Side-chain substitutions in a nanobody designed against a Brucella NTF2-family protein

The target is a nuclear transport factor 2 family protein from Brucella.

Target sequence: MNVETFLQADRLRHDAFIAGDTDVLNRLMADECLYIHTTGNIDRKDELINKIASRALIYHAIENSVDHAILYENNTAIIAGRLRMSLERTGIPAAVHIRYCCAWKHDTTGPQMISWQSTPLAAS

Starting nanobody, numbered sequentially along the chain: QVQLQESGGGLVQAGGSLRLSCAASGSRIRGDFLGWYRQAPGKQREFVAISMTGRPNYAGSVKGRFTISRDNAKNTVYLQMNSLEPEDTAVYYCNVLTSRSQYWGQGTQVTVSA

The two are predicted to dock like this:
Amino acid sequence: MNVETFLQADRLRHDAFIAGDTDVLNRLMADECLYIHTTGNIDRKDELINKIASRALIYHAIENSVDHAILYENNTAIIAGRLRMSLERTGIPAAVHIRYCCAWKHDTTGPQMISWQSTPLAAS
Amino acid sequence: QVQLQESGGGLVQAGGSLRLSCAASGSRIRGDFLGWYRQAPGKQREFVAISMTGRPNYAGSVKGRFTISRDNAKNTVYLQMNSLEPEDTAVYYCNVLTSRSQYWGQGTQVTVSA
Repeated sequence: MNVETFLQADRLRHDAFIAGDTDVLNRLMADECLYIHTTGNIDRKDELINKIASRALIYHAIENSVDHAILYENNTAIIAGRLRMSLERTGIPAAVHIRYCCAWKHDTTGPQMISWQSTPLAAS
Repeated sequence: QVQLQESGGGLVQAGGSLRLSCAASGSRIRGDFLGWYRQAPGKQREFVAISMTGRPNYAGSVKGRFTISRDNAKNTVYLQMNSLEPEDTAVYYCNVLTSRSQYWGQGTQVTVSA
């Protein structure tokens, strides 16, 4: 498979965050996923999905620029880029601007994200 | 510092249209998320629409009826509201989100009568 398969899966994941579509998120996130927020907190898959389902975490807009995408063994990818996001945490709006790095695997069930990590960027 | 002023609210019959404007002063807003929120009496403030450089996003209850737009030369954001329903009655607030701060207008009342 090629890197575009993983890039498309990541776009679908962003759309699912905005839609609050937990069925899509359950398919695109690996059970072992470690989601590290820009605040340093780690959510496991179920913890993150529960925050989205309960609307404790709401994404309104995500604007992504992919800077690097690296394919290993045709079944693993590392994607790094920049996001600007509008979101709400427990009803409080916020905008974030981050550098991210995420890892994906692909098995017989399709692409699944196994890690996400982000670092805040200064306003530019 | 950004100061925001909404206008264009009023009373309209169900099925009607209104266009809200939000003028910004103090700083240019062209690199920021621009949004509209609303608050009905006795309810929590809720998201209506958001835009930056990508495709706008809307609350499900207004999708297809409301359109957010911006005029960067006038430093202004708009909300076109069509097919208004009584449930759209609320104070509408515009909002600018930067990476460091958020700014809110004072609000403009929209009342939709049956």

Nothing here has been measured: all structures and effects on binding are a model's predictions.

The T53Y variant is predicted to bind less strongly than the starting sequence, which remains the working design. Thr53, in the binder's CDR2, hydrogen-bonds to the target's Glu63 through both side chain and backbone, whereas tyrosine only grazes it. A large ring may be hard to accommodate beside this acidic strand residue.

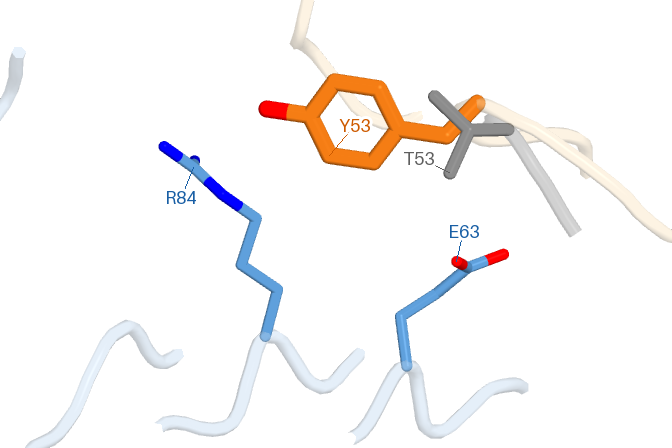
T53Y near the target's Glu63 and Arg84, with the old side chain in gray, the new one in orange and target residues in blue. The close-ups each come from a single predicted structure, whose polar contacts are dashed; a bond that most other predictions lack is treated as absent in the text.

Introduce F33L and what you get is a predicted decline in binding. Phe33, in CDR1, lies against the target's Ala61, Arg84, Met85 and Ser86. Leucine keeps only Ser86 and picks up Ala95, so a short, branched side chain seems unable to span this strand surface. Phe33 stays.

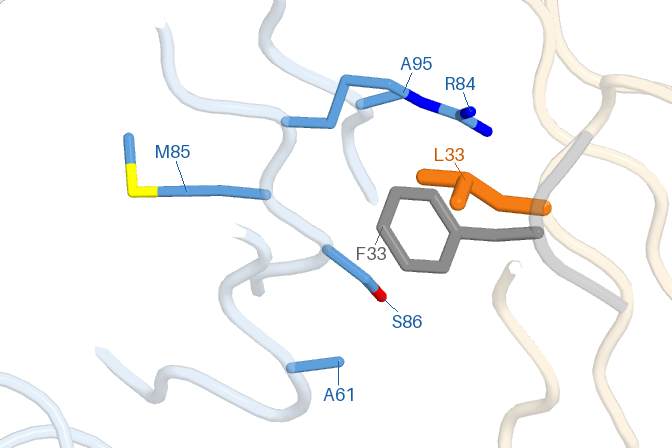
F33L with the target's Ala61, Arg84, Met85, Ser86 and Ala95.

In the I50F variant, the binder's modelled hold on the target is much weaker. Ile50 of CDR2 rests against the target's His60. With phenylalanine there is no reliable placement of the binder, so crowding by the ring is only a guess. The substitution is dropped.

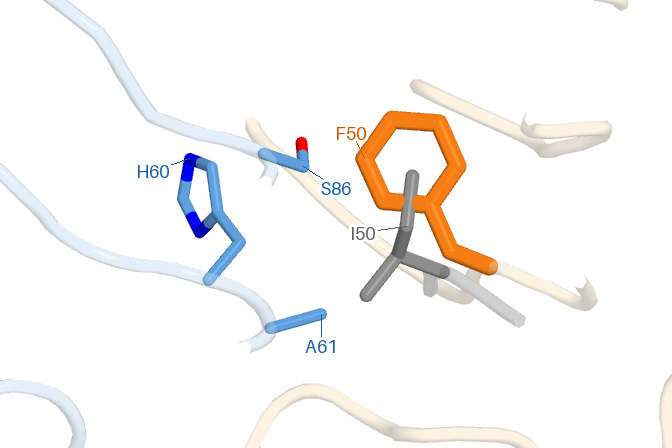
I50F beside the target's His60, Ala61 and Ser86.

Here's the takeaway for M52N: predicted binding holds roughly steady. Met52 of CDR2 touches the target's Glu63 and Arg84. Asparagine gives up Arg84 but adds a hydrogen bond to Glu63, plausibly an even trade. The working design keeps methionine.

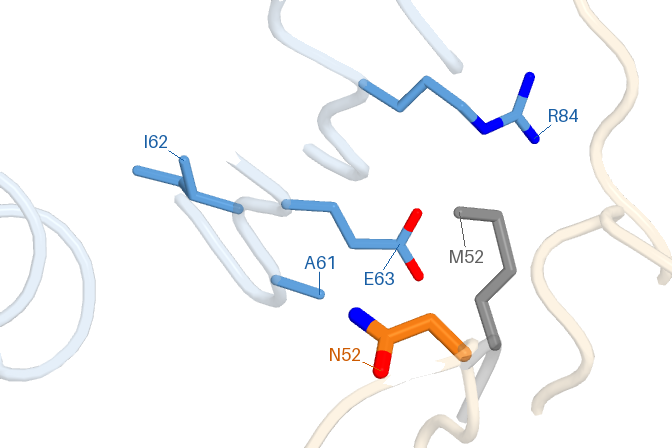
M52N among the target's Ala61, Ile62, Glu63 and Arg84.

The next change is F33M, and the expected hold is neither noticeably tighter nor looser. Methionine lets go of the target's Ala61 but retains Arg84, Met85 and Ser86 and reaches Ala95. Its long, flexible chain apparently covers more of the ring's footprint than leucine does. With no clear gain, Phe33 remains.

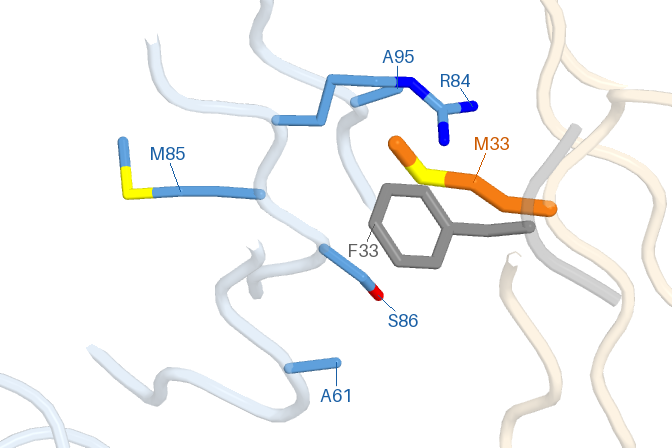
F33M against the target's Ala61, Arg84, Met85, Ser86 and Ala95.

Against the working design, N57I is predicted to be far weaker. Asn57 of CDR2 hydrogen-bonds to the backbone of the target's His60, which an isoleucine side chain cannot do. The variant gives no dependable complex, suggesting that this small polar contact helps seat the binder. Asn57 is retained.

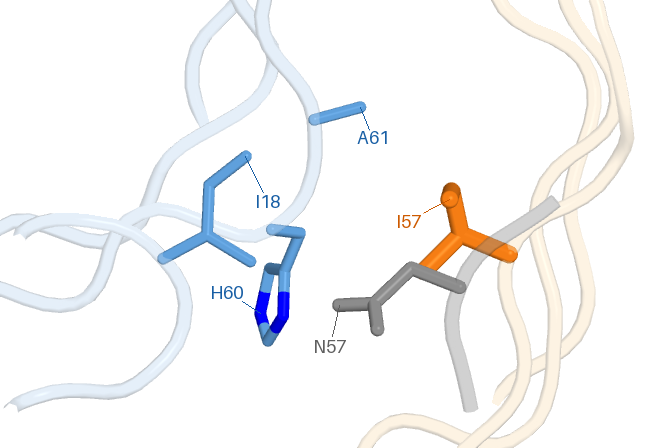
N57I near the target's Ile18, His60 and Ala61.

The G54S variant is expected to bind about as strongly as the working design and is not adopted. The backbone of Gly54 in CDR2 hydrogen-bonds to the target's Glu63, while serine hardly meets it. Elsewhere, the binder's Arg100 gains contact with the target's Ala123. Either that compensates, or the lost bond contributes little.

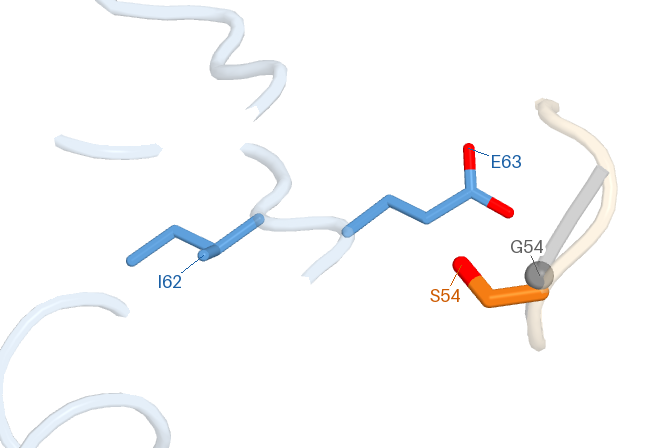
G54S next to the target's Ile62 and Glu63.

With N57K, what you get is a decline in computed binding. Lysine leans on the target's Ala61 instead of bonding to the His60 backbone. The binder also loses the contacts of Phe33 with Ala61 and Ile50 with His60, along with Gln102's hydrogen bond to the target's Pro93 backbone. Lysine can donate hydrogen bonds but may be too long for this one, and it is set aside.

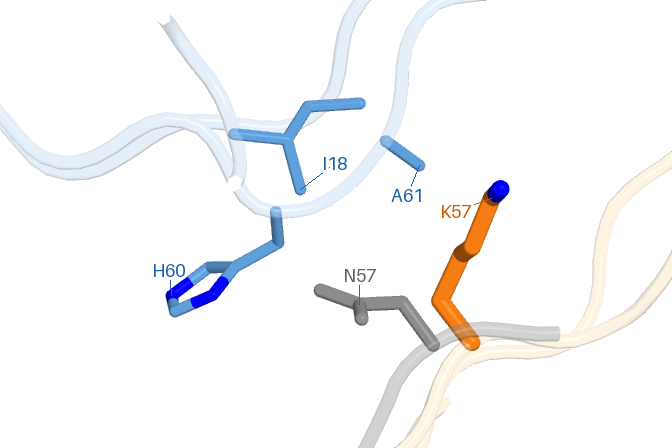
N57K with the target's Ile18, His60 and Ala61.

In the N57Y+L97W variant, the predicted hold is much weaker. The pair replaces the amide that bonds to the target's His60 and also the CDR3 leucine that sits against the target's Pro93 and Ala94. No trustworthy arrangement emerges. The other losses at binder position 57 make tyrosine a suspect, but the effects cannot be separated, and neither substitution is kept.

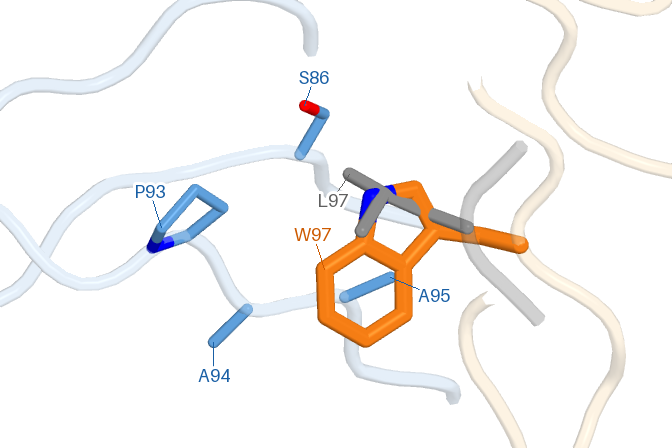
L97W, one substitution of the pair, near the target's Ser86, Pro93, Ala94 and Ala95.

The takeaway for N57D is that modelled binding deteriorates sharply, with no convincing position for the binder. Aspartate is nearly the shape of asparagine, but it is negatively charged and lacks the amide NH2. A likely reading is that the target's His60 backbone needs a hydrogen-bond donor at just this reach. Asn57 stays.

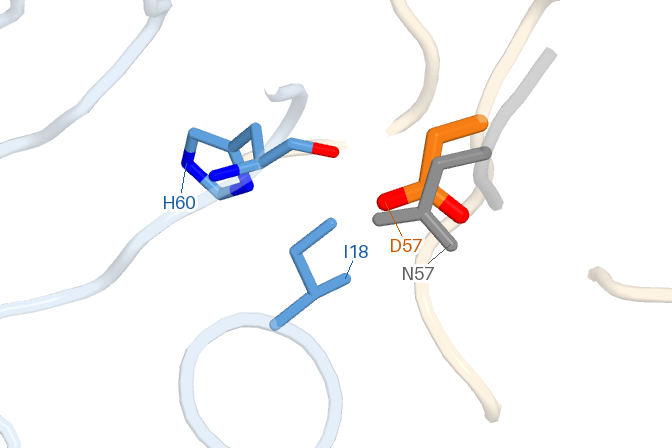
N57D beside the target's Ile18 and His60.

The next round brings G31D+L97Q, and the expected hold is tighter. In CDR1, Gly31 scarcely reaches the target's Arg84, whereas Asp31 hydrogen-bonds to it through its own backbone. Gln97 trades leucine's contacts with Pro93 and Ala94 for a backbone hydrogen bond to Arg84, a side-chain bond to Ser86 and packing on Ala95. The binder's Ile50 also gains the target's Ala61, and its Ser99 gains the target's His97.

Polar groups seem well suited to the surface around Arg84 and Ser86. Aspartate's charge may complement the arginine too, although no salt bridge is seen. Neither substitution can be credited alone, and both enter the working design.

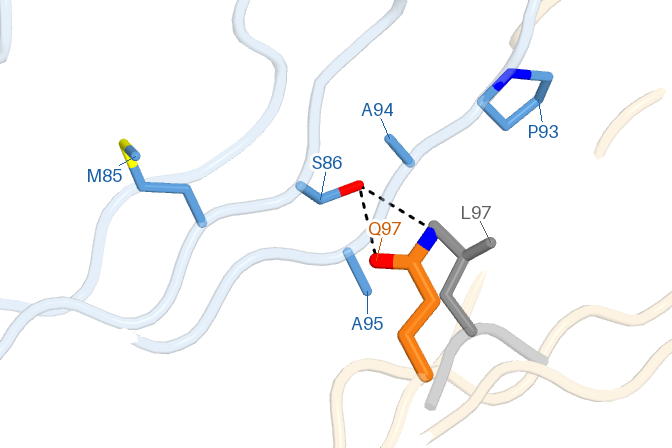
L97Q, one substitution of the pair, with the target's Met85, Ser86, Pro93, Ala94 and Ala95.

Set against this new working design, T53Q comes out about equivalent in predicted binding. Glutamine gives up threonine's hydrogen bond to the target's Glu63, and the binder's Phe33 and Gly54 lose their contacts with that residue too. These interactions therefore look dispensable, and tyrosine's earlier cost may owe more to its bulk than to broken bonds. Thr53 is kept.

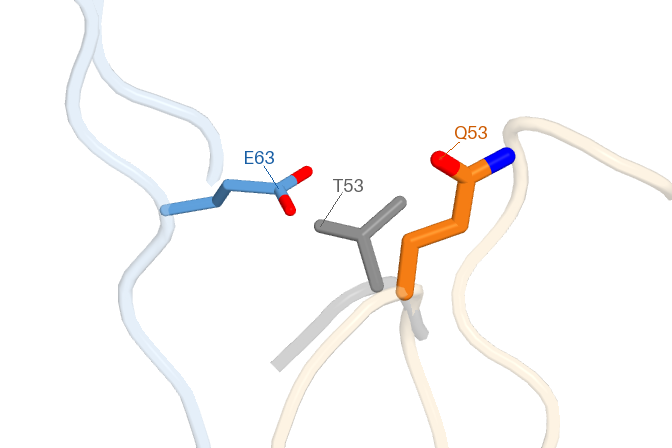
T53Q near the target's Glu63.

Made in the current background, the F33M variant is predicted to bind less strongly. Phe33 now spans the target's Ala61 and Glu63 as well as Arg84, Met85 and Ser86. Methionine holds only the last three, without its earlier contact to Ala95. A substitution that is neutral in one design can be costly in another, here perhaps because the ring has more to lose. Phe33 remains.

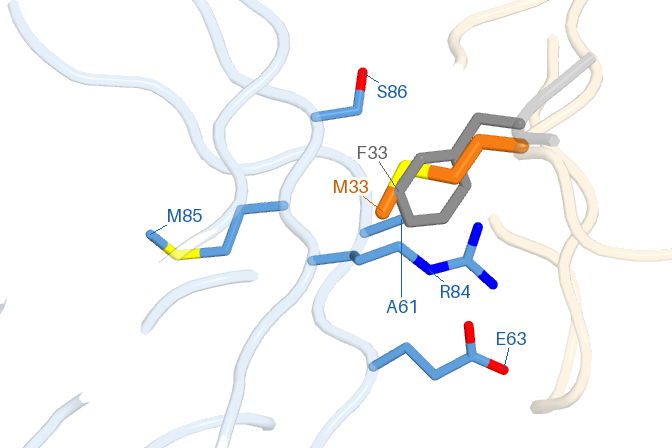
F33M with the target's Ala61, Glu63, Arg84, Met85 and Ser86.

Introduce D31W+F33W and you get a steep decline in predicted binding. Trp31 loses the backbone hydrogen bond to the target's Arg84 and only brushes it, while Trp33 touches the same residues as phenylalanine. The lost bond, the lost charge or the strain of two large rings could be responsible, and the pair does not tell us which. Both are discarded.

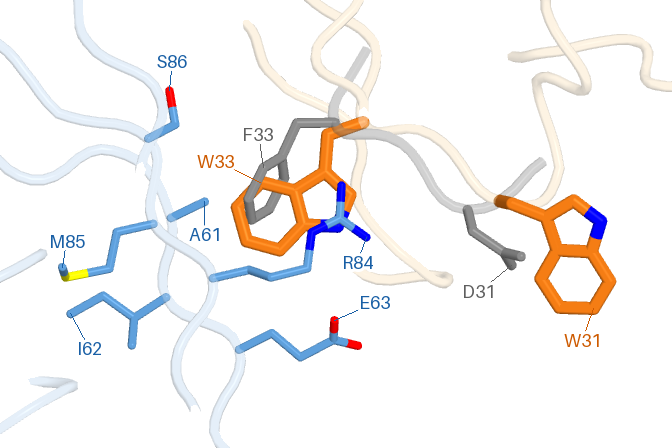
D31W+F33W with the target's Ala61, Ile62, Glu63, Arg84, Met85 and Ser86.

When F33L is made in this working design, the modelled hold is much weaker. Leucine reaches only the target's Glu63 and Arg84. The binder's Gly54 loses its bond to Glu63, and its Gln102 and Trp104 both leave the target's Pro93. Gln97 gains packing on Ser86, and Ser99 a backbone bond to the target's His97, but these evidently do not compensate. Such scattered changes suggest that Phe33, which stays, helps orient the whole binding face.

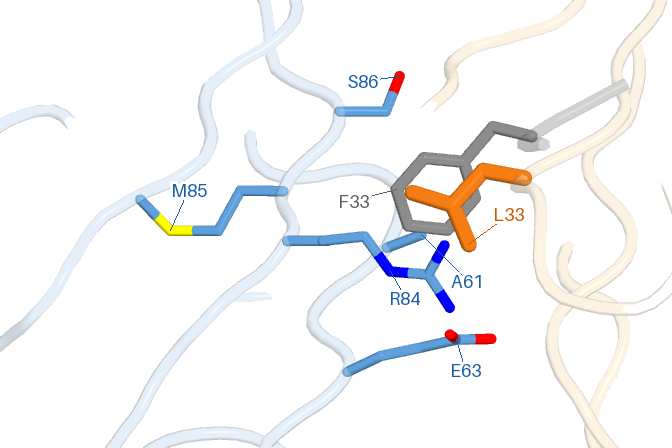
F33L among the target's Ala61, Glu63, Arg84, Met85 and Ser86.

Here's the takeaway for R100N: predicted binding improves. Arg100 of CDR3 simply rests on the target's Ala123. Asparagine instead hydrogen-bonds to the backbone of the target's His97, in a strand, and Leu121, in a loop, while the binder's Gln97 gains packing on Ser86. A short amide appears to fit these backbone groups better than a long, charged chain. Asn100 joins the working design.

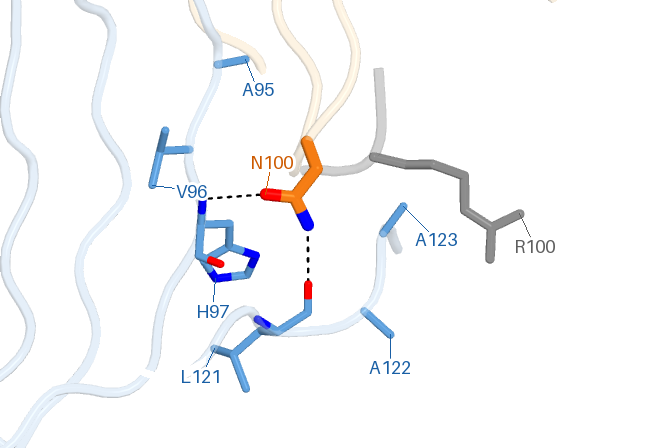
R100N with the target's Ala95, Val96, His97, Leu121, Ala122 and Ala123.

The change in this round is P56V, and the computed hold is tighter. Neither proline nor valine at this CDR2 position makes lasting contact with the target. However, the neighboring Arg55 now forms a salt bridge with the target's Asp15, in a helix. The binder's Gln97 also bonds to the target's Met85 backbone, and its Gln102 packs on Ala94. The effect looks indirect: removing proline's backbone constraint may let the loop settle differently. Val56 is carried forward.

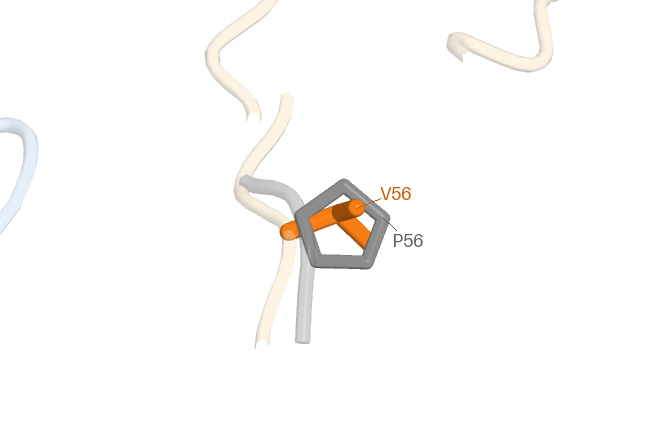
P56V, with no target residue close enough to be drawn.

The best design overall combines G31D+P56V+L97Q+R100N. It is predicted to bind far better than the starting nanobody, with a confidently modelled interface.

Its sequence is: QVQLQESGGGLVQAGGSLRLSCAASGSRIRDDFLGWYRQAPGKQREFVAISMTGRVNYAGSVKGRFTISRDNAKNTVYLQMNSLEPEDTAVYYCNVQTSNSQYWGQGTQVTVSA

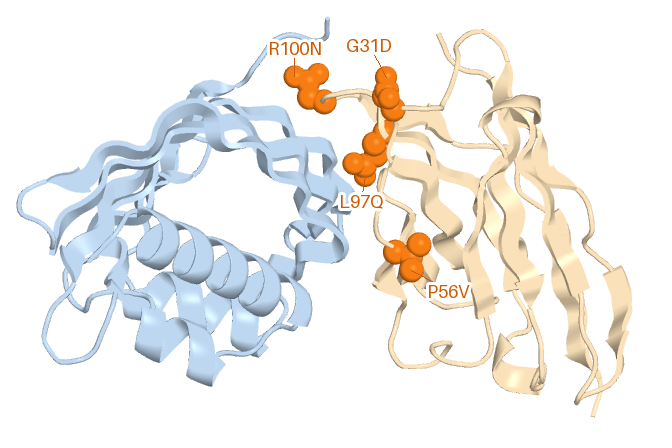
The complete final complex, with the target in pale blue, the binder in pale orange and the side chains that differ from the start as orange spheres.

For this target, the predictions favor a binder that covers the exposed strands with moderately sized hydrophobic groups and surrounds them with well-placed hydrogen bonds. Binder position 33 is best served by phenylalanine, spanning the target's Ala61, Glu63 and Arg84 through Ser86. Position 57 needs asparagine for the His60 backbone, and position 50 does better with isoleucine than phenylalanine against His60 and Ala61. The framework aromatics Phe47, on His60, and Tyr37 and Trp104, on Pro93, also contribute contacts, as does Gln102 along Pro93 to Ala95, though none of these binder residues was varied.

The predicted gains come from Asp31 and Gln97 as a pair, facing the target's Arg84 through Ser86 and Ala95, from Asn100, which reaches the Leu121 backbone in the best design, and from Val56, which may free Arg55 to meet Asp15. Binder positions 52 to 54, near Glu63, are more forgiving and accept Asn52, Gln53 or Ser54 without clear benefit.

The predictions argue against leucine or methionine at binder position 33, against hydrophobic or charged replacements for Asn57, and against aromatic rings at 50 or 53. Large rings at 31, 33, 57 and 97 also fare badly, but they appear only in pairs, so their individual costs remain uncertain.